# Shaping a minibinder against a DUF2017 protein from Crossiella

The starting design was a helical minibinder of 69 residues that rested its third and fourth helices against a DUF2017 domain-containing protein from Crossiella. The target sequence shown may be one domain of that protein.

Target sequence: MIFWDRVDGTIIGYCGADQVEWLRQRLTEFAALIDWRTAQYTTDYPLGTELGLPLPAGPSGEPALEFLLRMNLEEDLPEEARLLWEPDFLAWLREGVDHAVRVLPTDGSPIVLHDNPETLRHWNAVLFNLRVAYAVTWVPEVLLHDELPEPPADLRPRYDHARWLWEAVHSLANFADA

Starting design: SEERFRRLLERLVREGASPEEIREAVRGFSRREILEFIRFVMFEYLTEPNAPPEVRRLNMRIIKTLLAL

Backbone model:
């Protein structure tokens, strides 16, 4: 769990050095997933050719990313809207991942964020979507069940990490609303 | 740019703009400006979890109307 405090226009996050390093590695993997998807973009798709913009030509082929994108976009929208939205959304997340990796300490000191709504919203979006990608990839059961059975012993670390991410998302969101 | 788009979006939503009024509001826009405005509307308002339902309906109308141009 990350413990947040507010001090003179600054938000301080306390968590263990091992948890910070685990989070840095997951953020690095998430950045690679985003980069892999944006590398698929093309102007050869009819809408992309017409507008001169690199756009997705179809689904990515990665279940974690497809689930994440569906969770973040209104199902009611035309497909063309999704194609135009996705590059901007993933670029914004990628920017937030870069910021998060840069801000995470390397020496056991606490996490330090500027106390402004844009920074907090960006961090919340990064952690939320990281949690979704992690869960779909490693512990999809947590997305399917209201109450989880006791995990097999070899899967317990993955369940503990998914719970930690969930708590991190909730603690920051609840703190930002205060 | 962004401030111009924000003011335009706020006006269209406040007035409950019809498809015809939306088309008129962008009559002087280039194709790239129309695309940029669609992207602005989608990012600023449809990804906000707390947007009121009426605002979301208007944003969807704007997006659908402009995509049909």
């Amino acid at each position: 769990m990350i413990f947040w405090d507010r001090v003179d226009g600054t938000i301080i996050g306390y968590c263990g050095a091992d948890q910070v390093e685990w989070l840095r590695q997951r953020l690095t993997e998430f950045a690679a997933l985003i980069d892999w998807r944006t590398a698929q973009y093309t102007t050869d798709y009819p809408l992309g050719t017409e507008l001169g913009l690199p756009l997705p030509a179809g689904p990515s082929g990665e279940p974690a990313l497809e689930f994440l994108l569906r969770m973040n976009l209104e199902e009611d929208l035309p497909e063309e809207a999704r194609l135009l939205w996705e590059p901007d959304f993933l670029a914004w997340l990628r920017e937030g991942v870069d910021h998060a990796v840069r801000v995470l300490p390397t020496d056991g000191s606490p996490i330090v964020l500027h106390d402004n709504p844009e920074t907090l919203r960006h961090w919340n979006a990064v952690l939320f979507n990281l949690r979704v990608a992690y869960a779909v990839t490693w512990v999809p059961e947590v997305l399917l069940h209201d109450e989880l059975p006791e995990p097999p012993a070899d899967l317990r670390p993955r369940y503990d990490h998914a719970r930690w991410l969930w708590e991190a998302v909730h603690s920051l969101a609840n703190f930002a609303d205060a | 740019s962004e401030e111009r788009f924000r003011r335009l979006l706020e006006r269209l939503v406040r007035e409950g703009a019809s498809p015809e009024e939306i088309r008129e509001a962008v009559r002087g826009f280039s194709r790239r400006e129309i695309l940029e405005f669609i992207r602005f509307v989608m990012f600023e308002y449809l990804t906000e979890p707390n947007a009121p339902p009426e605002v979301r309906r208007l944003n969807m109308r704007i997006i659908k109307t402009l995509l049909a141009l």

All structures and changes in binding described here were predicted by computation, and none was measured.

Along the binder's helix 3, Leu35 lay against target Leu51, Met42 against target Ala81 and Trp85, and Phe43 against target Asp88 and Trp92. Two arginines of the same helix formed salt bridges, Arg31 with target Glu50 and Arg39 with target Asp88. In the following loop, binder Glu48 paired with target Arg121. From helix 4, Met60 reached target Glu74 and Leu77, and Leu67 met target Pro78 and Ala81.

## Helix 4 and the polar contacts

In step 1, R56Y, applied to the starting design, yielded a binder predicted to be about equivalent. Arg56, in the binder's helix 4, had made no steady contact with the target. The tyrosine lay against target Glu74 and formed a hydrogen bond to it, while binder Leu35, Ile38 and Met42 picked up packing elsewhere. These additions brought no clear benefit, perhaps because a hydrogen bond to an exposed carboxylate largely replaces bonds to water. The starting design was retained.

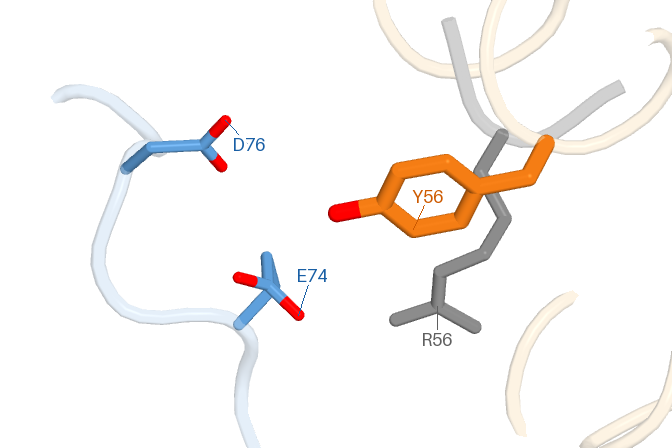
R56Y is shown near target Glu74 and Asp76, with the old side chain in gray, the new one in orange and target residues in blue. Throughout, dashed lines are the polar contacts of just the one model drawn; the text goes by what most predictions agree on, which may be fewer bonds.

In step 2, predicted affinity following R31V/R56H decreased sharply relative to the starting design. Binder Arg31 had both packed against target Glu50 and paired with its charge, which a short, neutral valine cannot do. Losing that salt bridge was a plausible cause, but the variant could not be placed reliably on the target, and the histidine at binder position 56 may also have contributed.

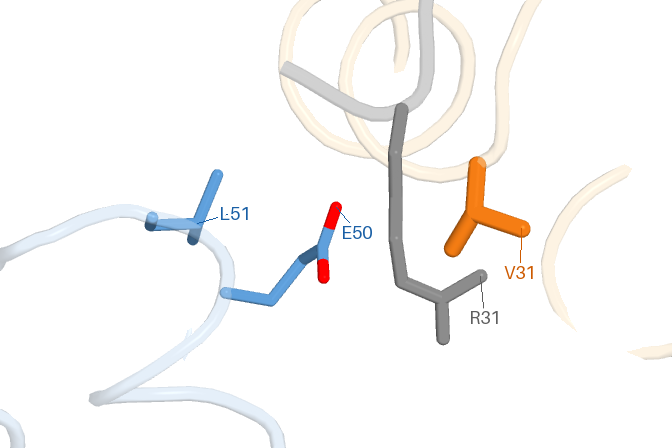
R31V is shown with target Glu50 and Leu51.

What happened to predicted binding with K64Y, in step 3, was that it went down. Lys64, in the binder's helix 4, had only grazed target Asp76, and the position of the variant was uncertain. The nearby target loop carried Glu74, Glu75 and Asp76, so a flexible, positive side chain may have suited it better than a bulky, neutral ring.

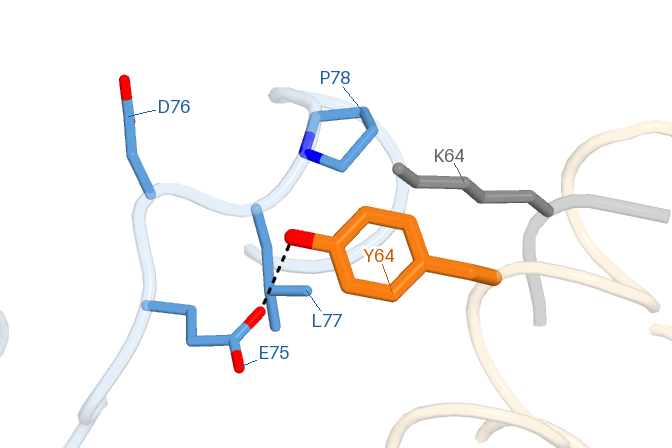
K64Y is shown beside target Glu75, Asp76, Leu77 and Pro78.

## The face of helix 3

When R32H/R39G was introduced into the starting design in step 4, modelled binding was weakened. Binder Arg32 had made only glancing contact with target Leu51, whereas Arg39 had lain along target Leu84 and paired with Asp88. Glycine offers neither packing nor charge, and it tends to destabilize helices. It was therefore the likelier cause, although the substitutions were not separated and no dependable bound structure emerged.

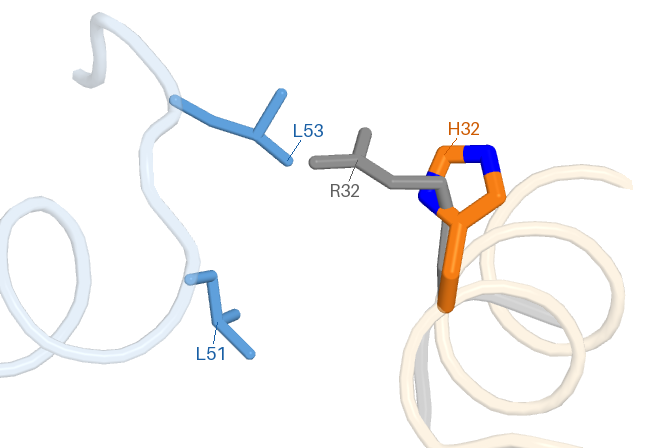
R32H is shown near target Leu51 and Leu53, with the variant laid onto the earlier design's pose.

For M42Q/R56E, in step 5, the prediction in short was much worse binding. Binder Met42 had rested on target Ala81 and Trp85, a nonpolar surface where a glutamine amide would probably be poorly satisfied. Glutamate at binder position 56 also reversed a charge near the target's acidic loop. With the variant's placement unresolved, either explanation remained possible.

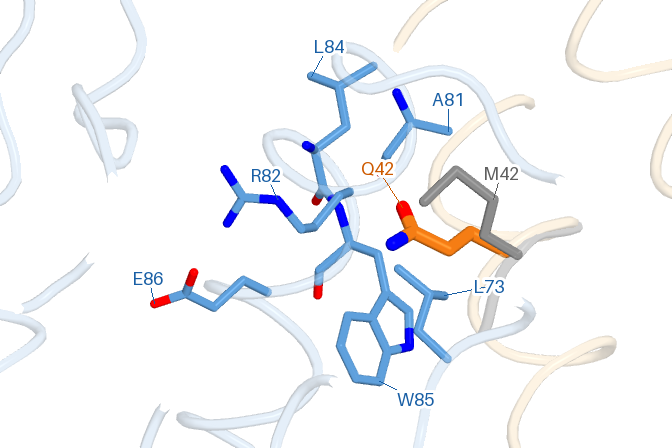
M42Q is shown on the earlier design's pose, among target residues including Ala81, Leu84 and Trp85.

In step 6, F43Y/L46M yielded a binder computed to be on a par with the starting design. At binder position 43, tyrosine kept the contact with target Trp92 but lost that with Asp88. Binder Leu46 had lacked a steady partner, whereas Met46 reached target Trp85, Asp88 and Phe89. The aromatic patch apparently tolerated this conservative pair, or a gain offset a loss. Neither substitution was carried forward.

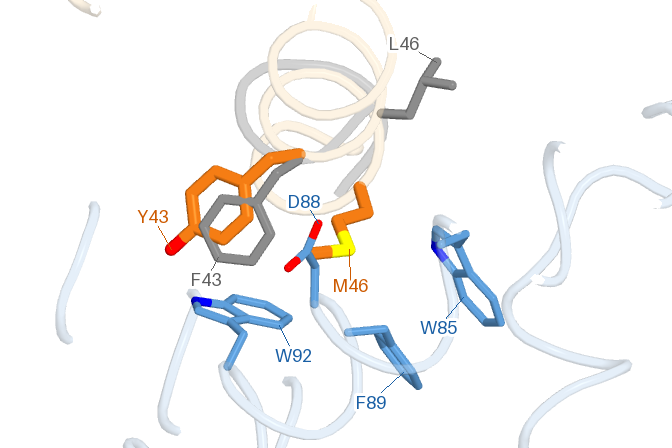
F43Y/L46M is shown with target Trp85, Asp88, Phe89 and Trp92, with the old binder laid onto the new pose.

## Positions in and around the binding face

In step 7, predicted affinity following I62V increased greatly over that of the starting design. Neither isoleucine nor valine at this position in the binder's helix 4 touched the target steadily. The new contacts appeared in helix 3, where binder Ile38 met target Leu84, binder Tyr45 met target Leu73, and binder Leu46 met target Asn72. Shortening the side chain by one carbon may have let the helices settle differently and present helix 3 more fully. This variant became the best design so far, and Val62 was carried forward.

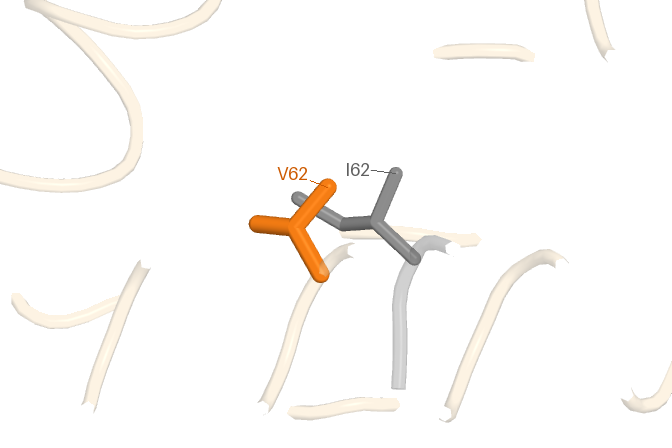
I62V is shown with no target residue close enough to be drawn.

With R39P/L46F, in step 8, computed binding went down steeply from that of the I62V design. Proline removed the salt bridge from binder Arg39 to target Asp88 and, lacking a backbone amide hydrogen, probably disturbed helix 3. Binder Leu46 had by now been nestled among target Asn72, Leu73, Trp85 and Phe89, where phenylalanine might have been too large. The modelled complex was too uncertain to distinguish these effects.

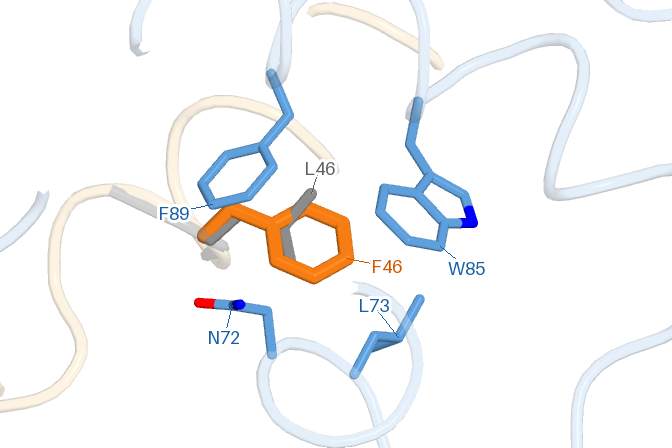
L46F is shown on the earlier design's pose, with target Asn72, Leu73, Trp85 and Phe89.

When R31K/M42K was introduced into the best design so far in step 9, predicted binding was greatly weakened. Lysine preserved the charge of binder Arg31, though not its reach or its hydrogen-bonding geometry toward target Glu50. At binder position 42, it put a charge where methionine had lain against target Trp85. No reliable placement was found, but the result agreed with step 5 in suggesting that polar side chains fitted poorly there.

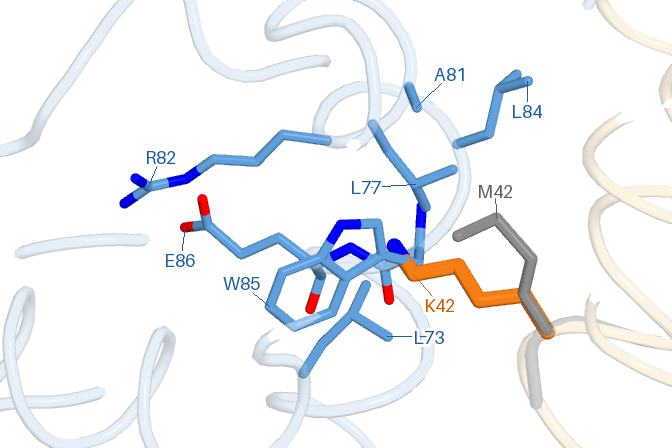
M42K is shown on the earlier design's pose, among target residues including Leu77, Ala81, Leu84 and Trp85.

For R39K/E48Y, in step 10, the expected result in brief was far worse binding. Binder Arg39 had engaged target Leu84 and Asp88, and binder Glu48 had lain against target Arg121. Lysine may have been a poor replacement for arginine, whose flat guanidinium group can donate paired hydrogen bonds to a carboxylate. The variant's contacts could not be established, however, and this step alone could not assign the loss to either substitution.

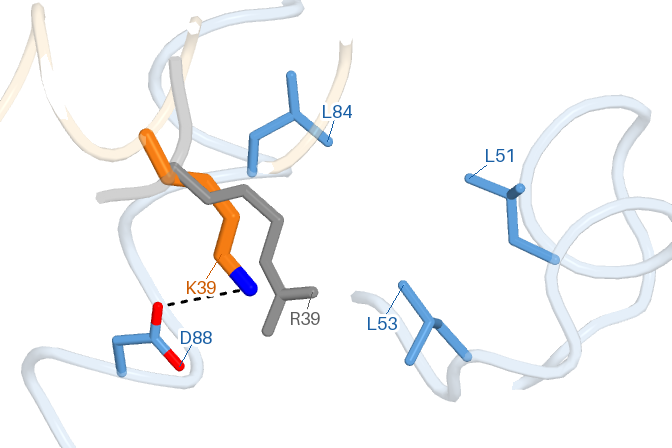
R39K is shown with target Leu51, Leu53, Leu84 and Asp88.

In step 11, V13I, applied to the best design so far, yielded a binder predicted to be much looser. Position 13 lay in the binder's helix 1, and neither side chain made steady contact with the target, so the contacts did not explain the result. The extra carbon may have disturbed packing within the binder.

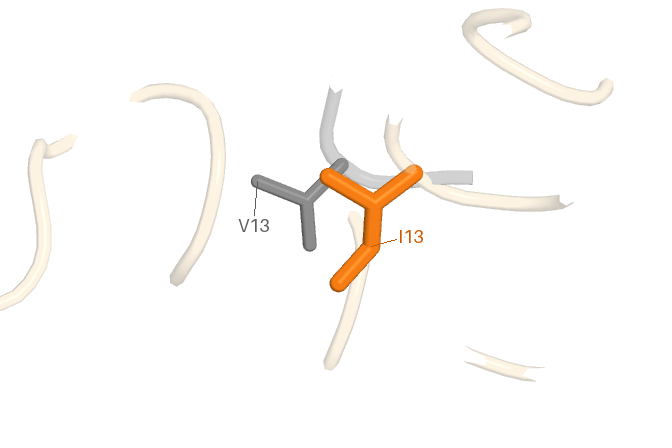
V13I is shown without target residues, none being near enough to draw.

## Helices 3 and 4 and the loop between them

In step 12, modelled affinity following I38L/F43P decreased markedly, with the I62V design still the reference. Binder Ile38 had touched target Leu84, and binder Phe43 had covered target Asp88 and Trp92. Proline removed the aromatic ring and probably distorted helix 3, a more drastic change than exchanging isoleucine for leucine. Without a trustworthy bound structure or separate variants, its share of the loss remained an inference.

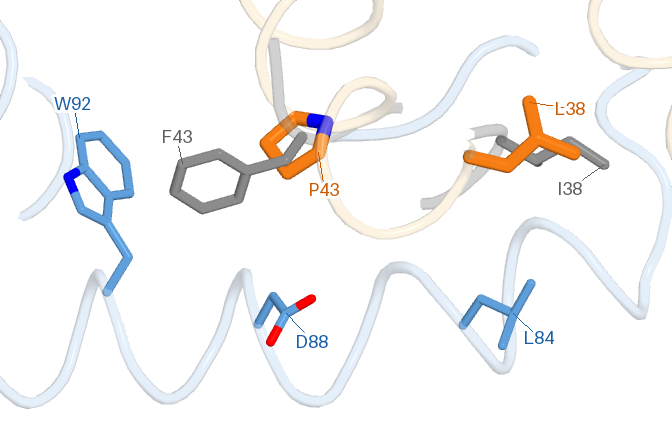
I38L/F43P is shown with target Leu84, Asp88 and Trp92.

What happened with M42I/M60W, in step 13, was that predicted binding fell a long way. Binder Met42 had contacted target Trp85, and binder Met60 had contacted target Glu75 and Leu77. Methionine is unbranched and adapts to uneven surfaces, whereas isoleucine branches near the backbone and tryptophan is large and rigid. Both replacements were hydrophobic, so shape may have been the difficulty, although the variant could not be positioned with confidence.

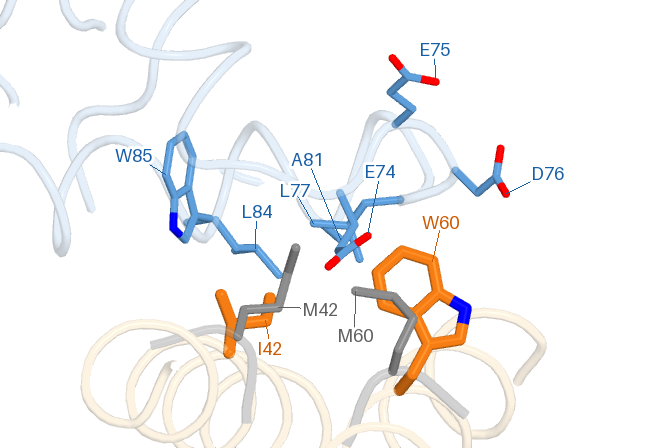
M42I/M60W is shown with target residues including Glu75, Leu77, Ala81 and Trp85.

When M60H was introduced into the best design so far in step 14, computed binding was severely weakened. The histidine still touched target Leu77 and formed hydrogen bonds to target Glu74 and Asp76, and binder Met42 also reached Leu77. However, binder Arg32 lost its hydrogen bond to the backbone of target Glu50, and binder Tyr45 and Leu46 lost their respective contacts with target Leu73 and Asn72. The new polar bonds seemed to come at the expense of the fit along helix 3.

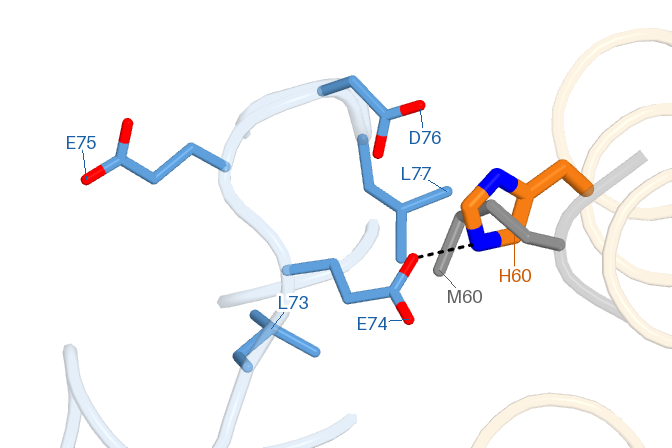
M60H is shown with target Leu73, Glu74, Glu75, Asp76 and Leu77.

For L35A, in step 15, the prediction came down to much poorer binding. Leu35, in the binder's helix 3, had packed among target Leu47, Leu51 and Leu84. Alanine was probably too short to fill this hydrophobic cluster. Although the variant's placement was uncertain, the single substitution tied the loss to this position.

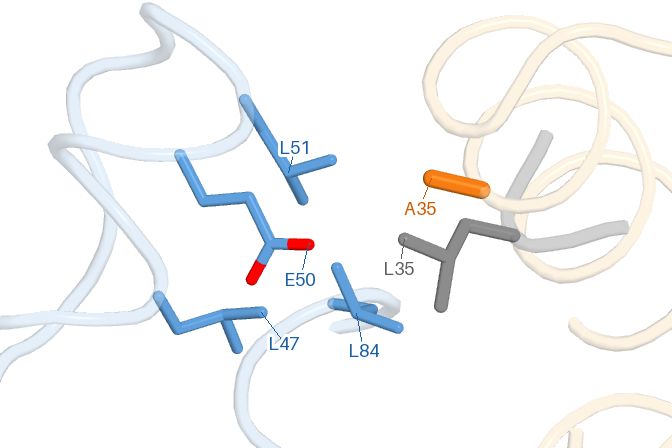
L35A is shown with target Leu47, Glu50, Leu51 and Leu84.

In step 16, R32L/E48Y, applied to the I62V design, yielded a binder predicted to be tighter. At binder position 32, a hydrogen bond to the backbone of target Glu50 gave way to nonpolar packing against target Leu51. In the binder's loop, Tyr48 kept the contact with target Arg121 and added a hydrogen bond to it, while binder Met42 gained contact with target Leu77. Neither substitution could be credited alone, and both were kept. Since E48Y had also appeared in step 10, suspicion for that earlier loss fell more heavily on R39K.

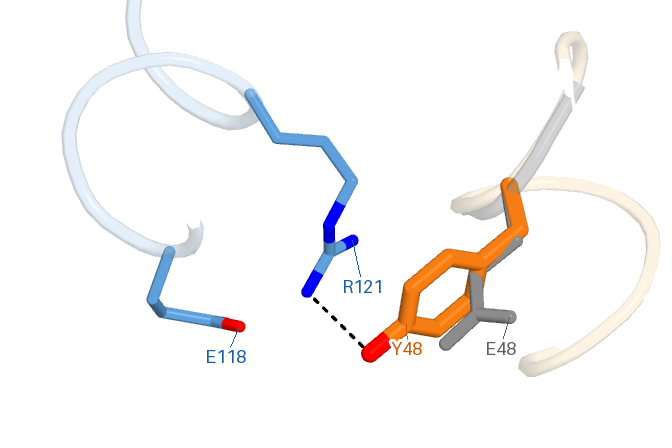
E48Y is shown with target Glu118 and Arg121.

## The interface as a whole

The best design overall carried R32L/E48Y/I62V. It was predicted to bind far better than the starting design, and its interface was modelled with confidence.

Final design: SEERFRRLLERLVREGASPEEIREAVRGFSRLEILEFIRFVMFEYLTYPNAPPEVRRLNMRVIKTLLAL

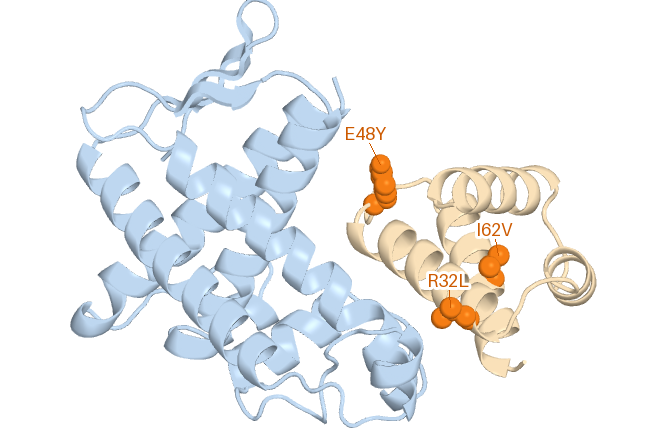
The final complex is shown with the target in pale blue, the binder in pale orange and the side chains changed by R32L/E48Y/I62V as orange spheres.

The predictions favored a binder with an intact, largely hydrophobic helix 3. Its Leu32, Leu35 and Ile38 covered the target's cluster of Leu47, Leu51 and Leu84, with the clearest evidence for a full-sized side chain at position 35. Binder Met42, Phe43 and Leu46 covered the target's aromatic patch of Trp85, Phe89 and Trp92. Around this core, the favored design had arginines at positions 31 and 39 for target Glu50 and Asp88, and a tyrosine at 48 for target Arg121. A flexible methionine at 60 and a lysine at 64 faced the target's acidic loop and its Leu77. Away from the target, valine was preferred to isoleucine at binder positions 13 and 62.

The predictions disfavored alanine at binder position 35, histidine at 60 and tyrosine at 64. On the weaker evidence of paired substitutions, they also argued against proline or glycine in helix 3, polar or branched replacements for Met42, and exchanging either salt-bridging arginine, even for lysine. New hydrogen bonds to the target's acidic loop brought no predicted gain, and the favored designs were those that kept helix 3 closely packed along its length.